The surface covered by the binder consisted of an exposed β-strand edge and the helix beside it, on a peptide ABC transporter substrate-binding protein from Cyanophyceae. The binder, a 67-residue miniprotein, paired one of its strands with that edge and laid its first helix over the neighboring side chains. All structures and effects on binding described here were computed, not measured, and may be mistaken.

Target sequence: MEEFLPDSNEAPTPPASSDFPTTPRPKKEHIKVMLIGSPNGVHSTIRHLYSLGFAEVTAWSPLQPTSTPGEVMSVLRHSIPRD

Starting binder: SAALRRALRRILRYLRRAAADFASEGIGLRVRARLQPEGDDNVLEVVVRIIEDPNPPPFTFEFYDNQ

The predicted pose of the binder on its target:
């Protein structure tokens, strides 16, 4: 945790802090991953990413048609883990 | 936004690996990423276009910085 840039509140190497609460939560950061393609292409990509260990199949939104006929979209939202 | 950069790198590693596995199946991936700040939050938007072609294009990635 010492690799984080220090803010003005803390020294670069804080030796001790008796008034120190646990580390402040960082600002929220999110990832939105959108898959766009044919239903077969999107479904195949979701299944393959699951087999690689990236995400659960159910983490993706239901396939929704786009403005292009024959094209669908699916979205995965993920909050950035603290660790 | 070091955490976002690490997360983007992780996502790209998985997508690049999937694209390599898909090449023999006629599926290619094109990826664009963009940061969209919303108030105090940062949203990294990653758009993956899936292309079905007997000779799919190679994996590509572009990052757009819309300040």
């Amino acid at each position: 945790m010492e690799e984080f840039l220090p803010d003005s509140n803390e020294a670069p190497t804080p030796p001790a802090s008796s008034d120190f609460p646990t580390t402040p939560r960082p600002k929220k950061e999110h990832i939105k991953v959108m898959l766009i393609g044919s239903p077969n292409g999107v479904h195949s990509t979701i299944r393959h990413l699951y087999s690689l260990g990236f995400a659960e199949v159910t983490a993706w939104s239901p396939l929704q048609p786009t403005s292009t006929p024959g094209e669908v979209m699916s979205v995965l939202r993920h909050s950035i883990p603290r660790d | 936004s070091a955490a976002l950069r690490r997360a983007l790198r992780r996502i790209l590693r998985y997508l690049r690996r999937a694209a390599a596995d898909f090449a023999s199946e006629g599926i290619g991936l094109r990826v664009r990423a963009r940061l969209q700040p919303e108030g105090d939050d940062n949203v990294l938007e990653v758009v993956v276009r899936i292309i079905e072609d007997p000779n799919p294009p190679p994996f590509t990635f572009e990052f757009y910085d819309n300040q």

Each variant was compared with its parent, the best design up to that point. Mutations were always in the binder.

The first variant was E52→P + N55→S. E52 had hydrogen-bonded to target S38 and N40, while N55 lay in a loop without steady contact. What the pair produced in the prediction was essentially unaltered binding, and the parent was kept. Neither new residue held on to the target, which suggested that the glutamate's hydrogen bonds contributed little.

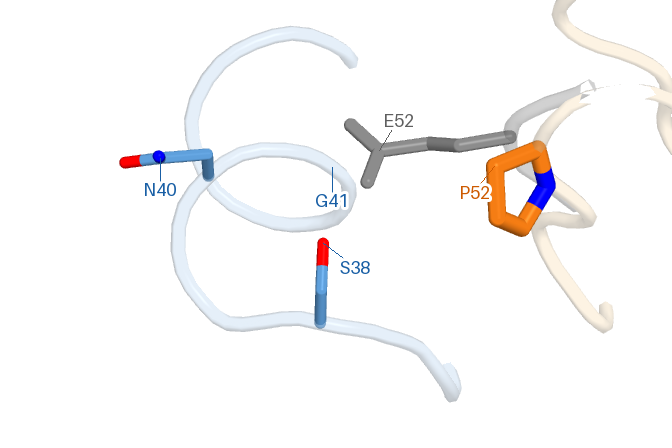
E52→P near target S38 and N40, with the old side chain in gray, the new one in orange and target residues in blue. The close-ups each come from a single predicted structure, whose polar contacts are dashed; the text follows the consensus of the predictions, so the two can differ.

E45→P + I50→K changed the pairing strand. E45 had formed a salt bridge with target K32 and touched M34; I50 had bonded through its backbone to target I36 and rested on G41, V42 and T45. When these mutations were modeled, the complex was greatly destabilized. Both positions lost steady contact and the binder shifted. Proline suits a β-strand poorly, and lysine brought charge to a largely nonpolar site, so either could have been responsible.

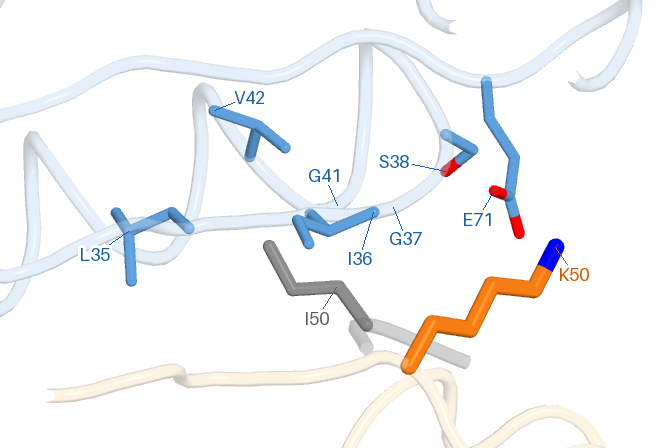
I50→K beside target I36, G41 and V42.

L15→W + E45→Y replaced a leucine that lay against target L49 and the glutamate paired with target K32. According to the structural model, the combination decreased binding. The tryptophan reached target V33, L35 and T45 as well as L49, while the tyrosine touched K32 without a salt bridge. Crowding by the indole or loss of the charge pair may have outweighed the added contact.

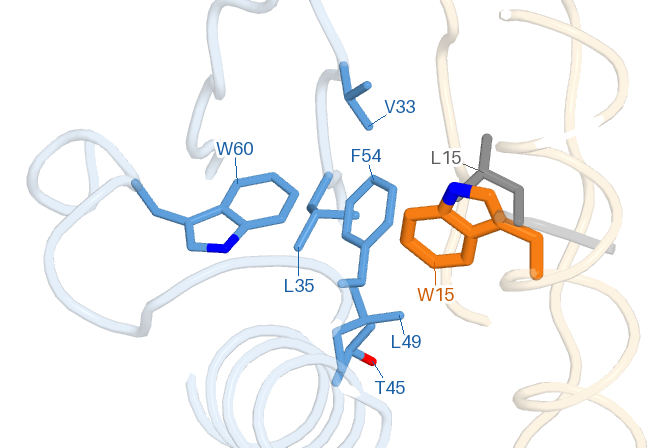
L15→W among target V33, L35, T45 and L49.

In A18→N + L44→D, the alanine had only grazed the target helix, whereas L44 had covered target I31 and made backbone hydrogen bonds to H30 and K32. For this binder, the pair was predicted to hinder binding. N18 touched target L52, but D44 lost both I31 and the bond to H30. A carboxylate was probably a poor partner for the isoleucine, although the asparagine may have shared the blame.

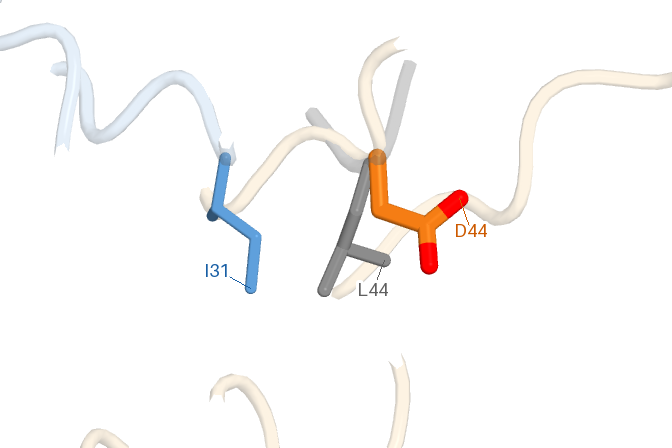
L44→D beside target I31, with the old binder laid onto the new pose.

V43→F altered a strand residue that had just brushed target H30 and K32. In the model, it rendered the binder stickier toward the target, and this variant became the parent. The phenyl ring settled against H30, and binder R49 gained contact with target I36. The larger side chain plausibly covered surface that valine could scarcely reach.

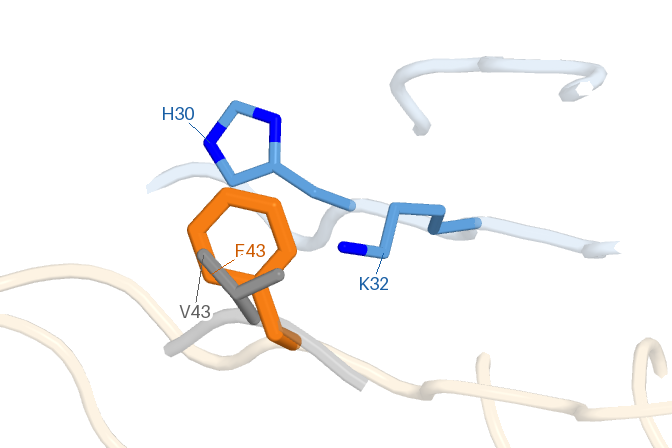
V43→F next to target H30 and K32.

L4→N + I50→L changed both ends of the interface. L4 had touched target E29 and I31, and I50 had nestled among target L35, I36, G41, V42 and T45. As a result of the two mutations, predicted affinity was lost. N4 hydrogen-bonded to E29 but left I31; L50 kept its backbone bond but no longer packed against L35, I36 or T45. Reduced nonpolar contact at either site could have explained the decline.

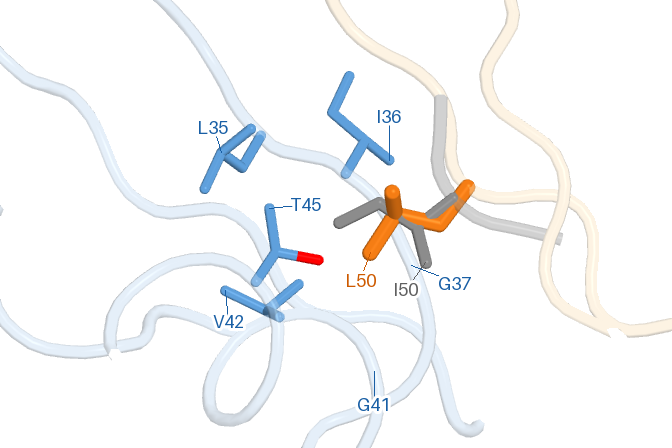
I50→L among target L35, I36, G41, V42 and T45.

L4→E changed the leucine on target E29 and I31 by itself. What it produced was much weaker predicted binding. The glutamate left I31 and hardly met E29, and binder D41 and N42 lost their hydrogen bonds to target K28. As with asparagine, a polar group apparently could not replace leucine, and repulsion from E29 may have added to the cost.

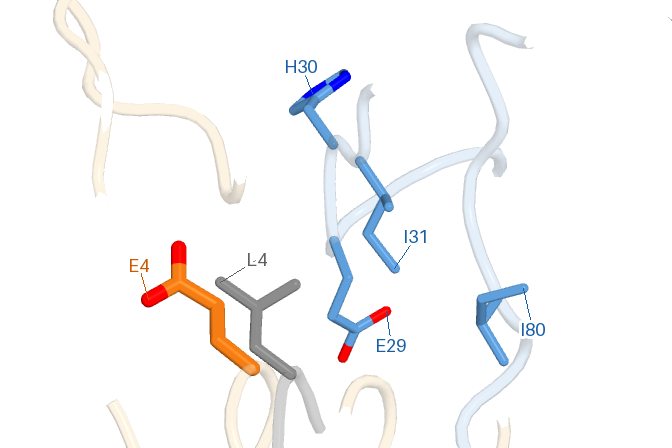
L4→E near target E29 and I31.

I11→F enlarged a helix residue that had leaned on target F54. When it was modeled, the complex was destabilized. The ring kept F54 and reached target V33, but binder E45 lost its salt bridge to target K32, and binder R49 parted from target I36. The extra bulk may have disturbed the seating of the adjacent strand.

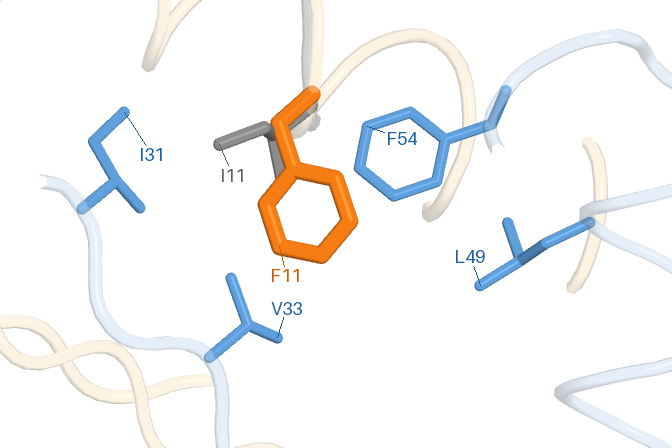
I11→F near target V33 and F54.

N42→D + P56→A combined a strand position, backbone-bonded to target K28 and H30, with a loop position that had no steady contact. According to the structural model, the pair increased binding, and it joined F43 in the new parent. D42 kept the backbone bonds, though it sat close to the like charge of target E29, and A56 stayed free of the target. Attraction to target K27 and K28 was conceivable, but the contacts did not explain the gain, and neither mutation could be credited alone.

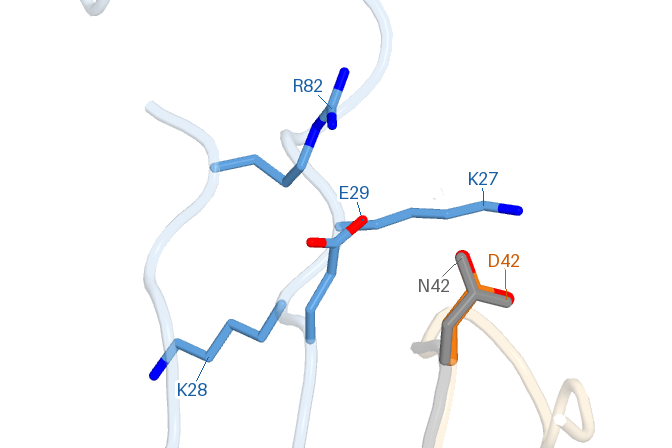
N42→D near target K27, K28 and E29.

Y14→F removed the hydroxyl from a ring lying on target L52, G53 and F54. For this binder, the mutation was about neutral for predicted binding, and it was not retained. Phenylalanine touched the same residues, so the ring, rather than the hydroxyl, seemed to do the work.

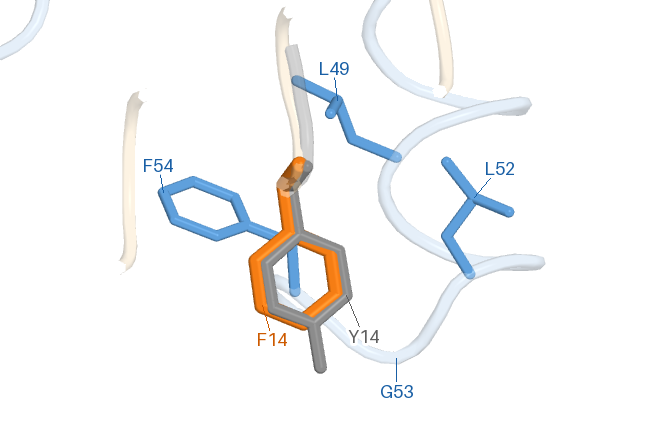
Y14→F against target L52, G53 and F54.

F43→T + I50→D replaced the ring on target H30 and the isoleucine on target G41, V42 and T45. In the model, these mutations rendered the binder far less sticky. T43 still touched H30, and D50 hydrogen-bonded to the backbone of target S38 and V42 while losing its packing on V42 and T45. Those bonds probably did not repay the cost of taking a carboxylate out of water, and losing the ring may have hurt too.

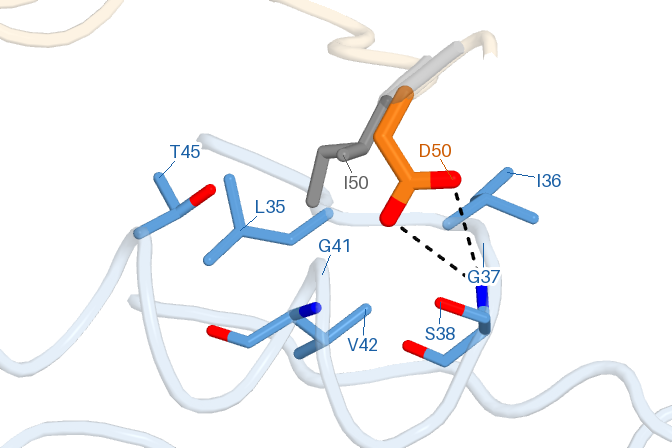
I50→D near target G37, S38, G41 and V42.

A3→R lengthened a residue that had been at the fringe of target E29. As a result, predicted affinity was neither clearly gained nor lost, and the parent stood. The arginine did form a salt bridge with E29, but at an exposed rim, competition from water and the cost of ordering a long side chain likely canceled the benefit.

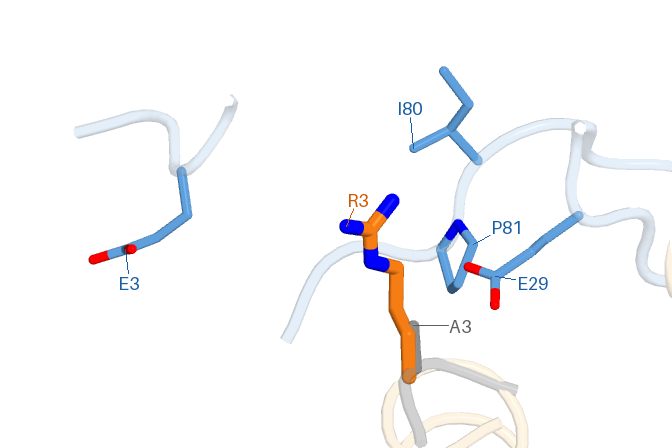
A3→R beside target E29.

D42→Y replaced the aspartate that was backbone-bonded to target K28 and H30 and lay near E29. What it produced in the prediction was weaker binding. The tyrosine removed the like-charge pairing but lost the bond to K28. Asparagine and aspartate had both kept that bond, suggesting that a small polar residue better suited this end of the strand.

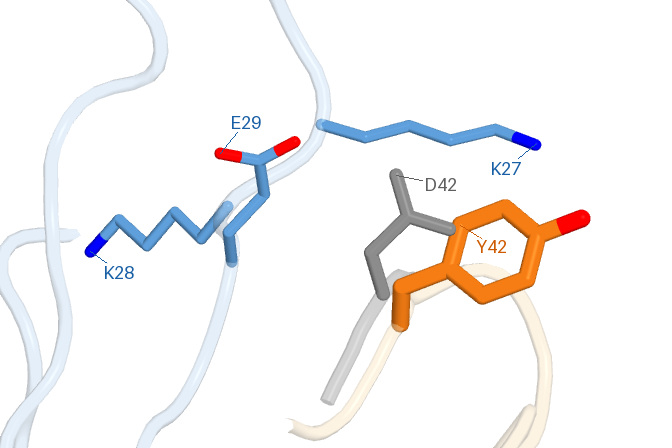
D42→Y near target K27, K28 and E29.

L44→I exchanged one isomer for another at the residue that covered target I31 and bonded to the backbone of H30 and K32. When it was modeled, the complex was strongly destabilized. Isoleucine preserved those contacts, but binder D41 lost its hydrogen bonds to target K28 and H30. Branching nearer the backbone may have displaced the end of the strand, though the contacts hardly accounted for so large an effect.

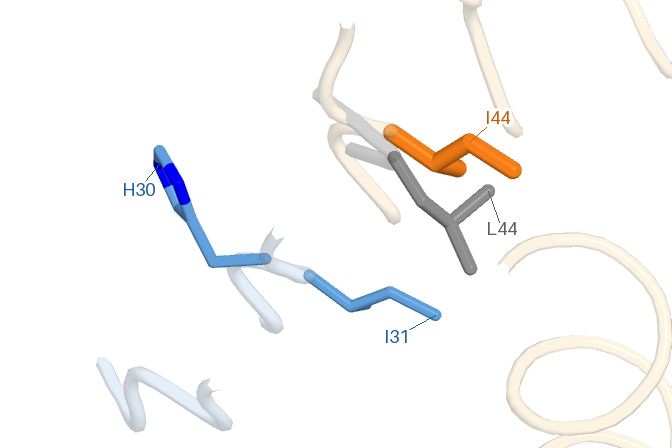
L44→I beside target H30 and I31.

R17→Q + I50→F changed an arginine resting on target L52 and the isoleucine on target G41, V42 and T45. According to the structural model, the pair decreased binding. Both new residues kept these contacts, and F50 added packing on target I36, but binder L15 separated from target L49. The ring may have been too bulky for the site, although an effect of the glutamine could not be excluded.

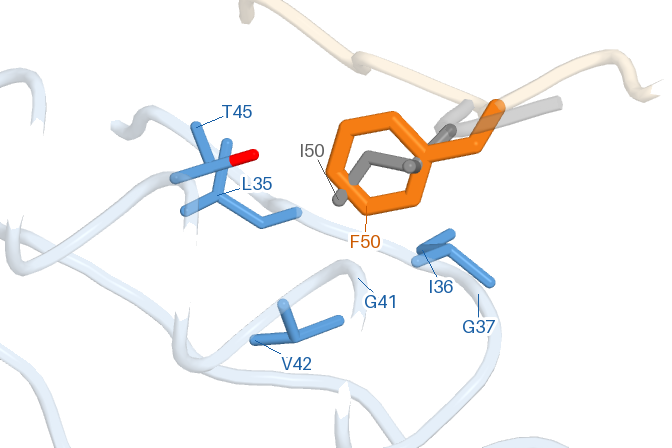
I50→F among target I36, G41, V42 and T45.

I11→L + Y14→H altered neighbors on the helix: I11 had touched target F54, and Y14 had covered target L52, G53 and F54. For this binder, the pair was predicted to hinder binding severely. L11 stayed on F54, while H14 hydrogen-bonded to the backbone of L52 and lost G53. The smaller, more polar ring may have covered this patch less well than tyrosine or phenylalanine, and leucine may have fitted less well than isoleucine.

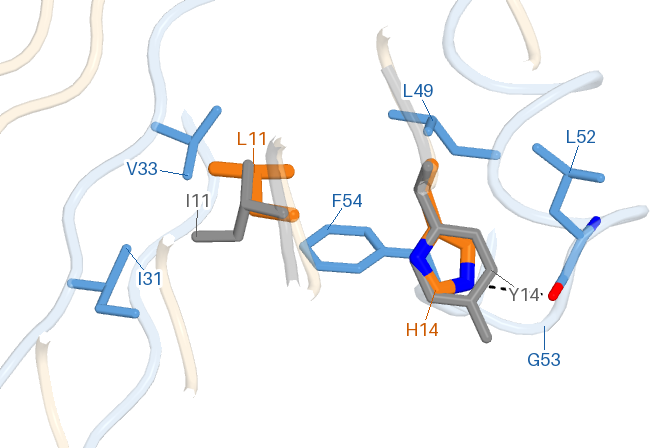
Y14→H + I11→L near target L52, G53 and F54.

The best design overall carried N42→D + V43→F + P56→A. It was predicted to bind far better than the starting binder, and its interface was modeled with confidence.

Final binder: SAALRRALRRILRYLRRAAADFASEGIGLRVRARLQPEGDDDFLEVVVRIIEDPNAPPFTFEFYDNQ

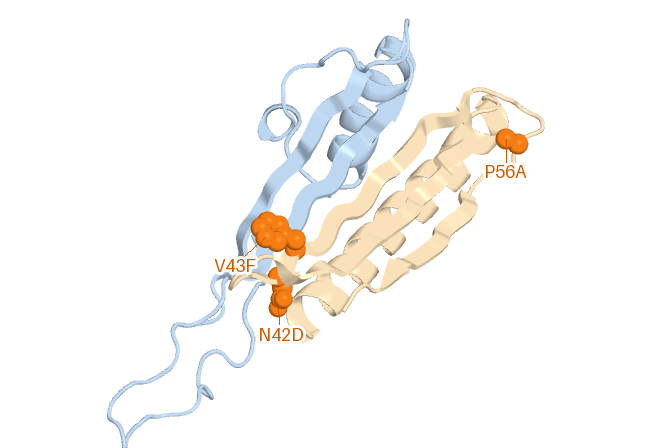
The final complex, with the target in pale blue, the binder in pale orange and the side chains that differ from the start as orange spheres.

The predictions favored an unbroken strand, with binder positions 42, 44, 46, 48 and 50 hydrogen-bonded to the target backbone from K28 to I36. Along it, they preferred a small polar residue at 42, phenylalanine at 43 against target H30, leucine at 44 over target I31, and isoleucine at 50 against target G41, V42 and T45. Glutamate at 45, paired with target K32, also appeared worth keeping, although the evidence at 45 and 50 came only from double mutations. On the binder helix, they favored leucine at 4 on target I31, isoleucine at 11 on F54, tyrosine or phenylalanine at 14 across L52 to F54, and, less certainly, leucine at 15 on L49.

Polar groups at the rim, such as those at binder positions 3 and 52, made little predicted difference. The features to avoid were charge at the nonpolar sites, proline in the middle of the strand, and extra bulk at 11, 42 and possibly 15 and 50. Even an exchange of leucine for isoleucine could be costly, for in the models this surface seemed to select for the shape of a side chain as well as its hydrophobicity.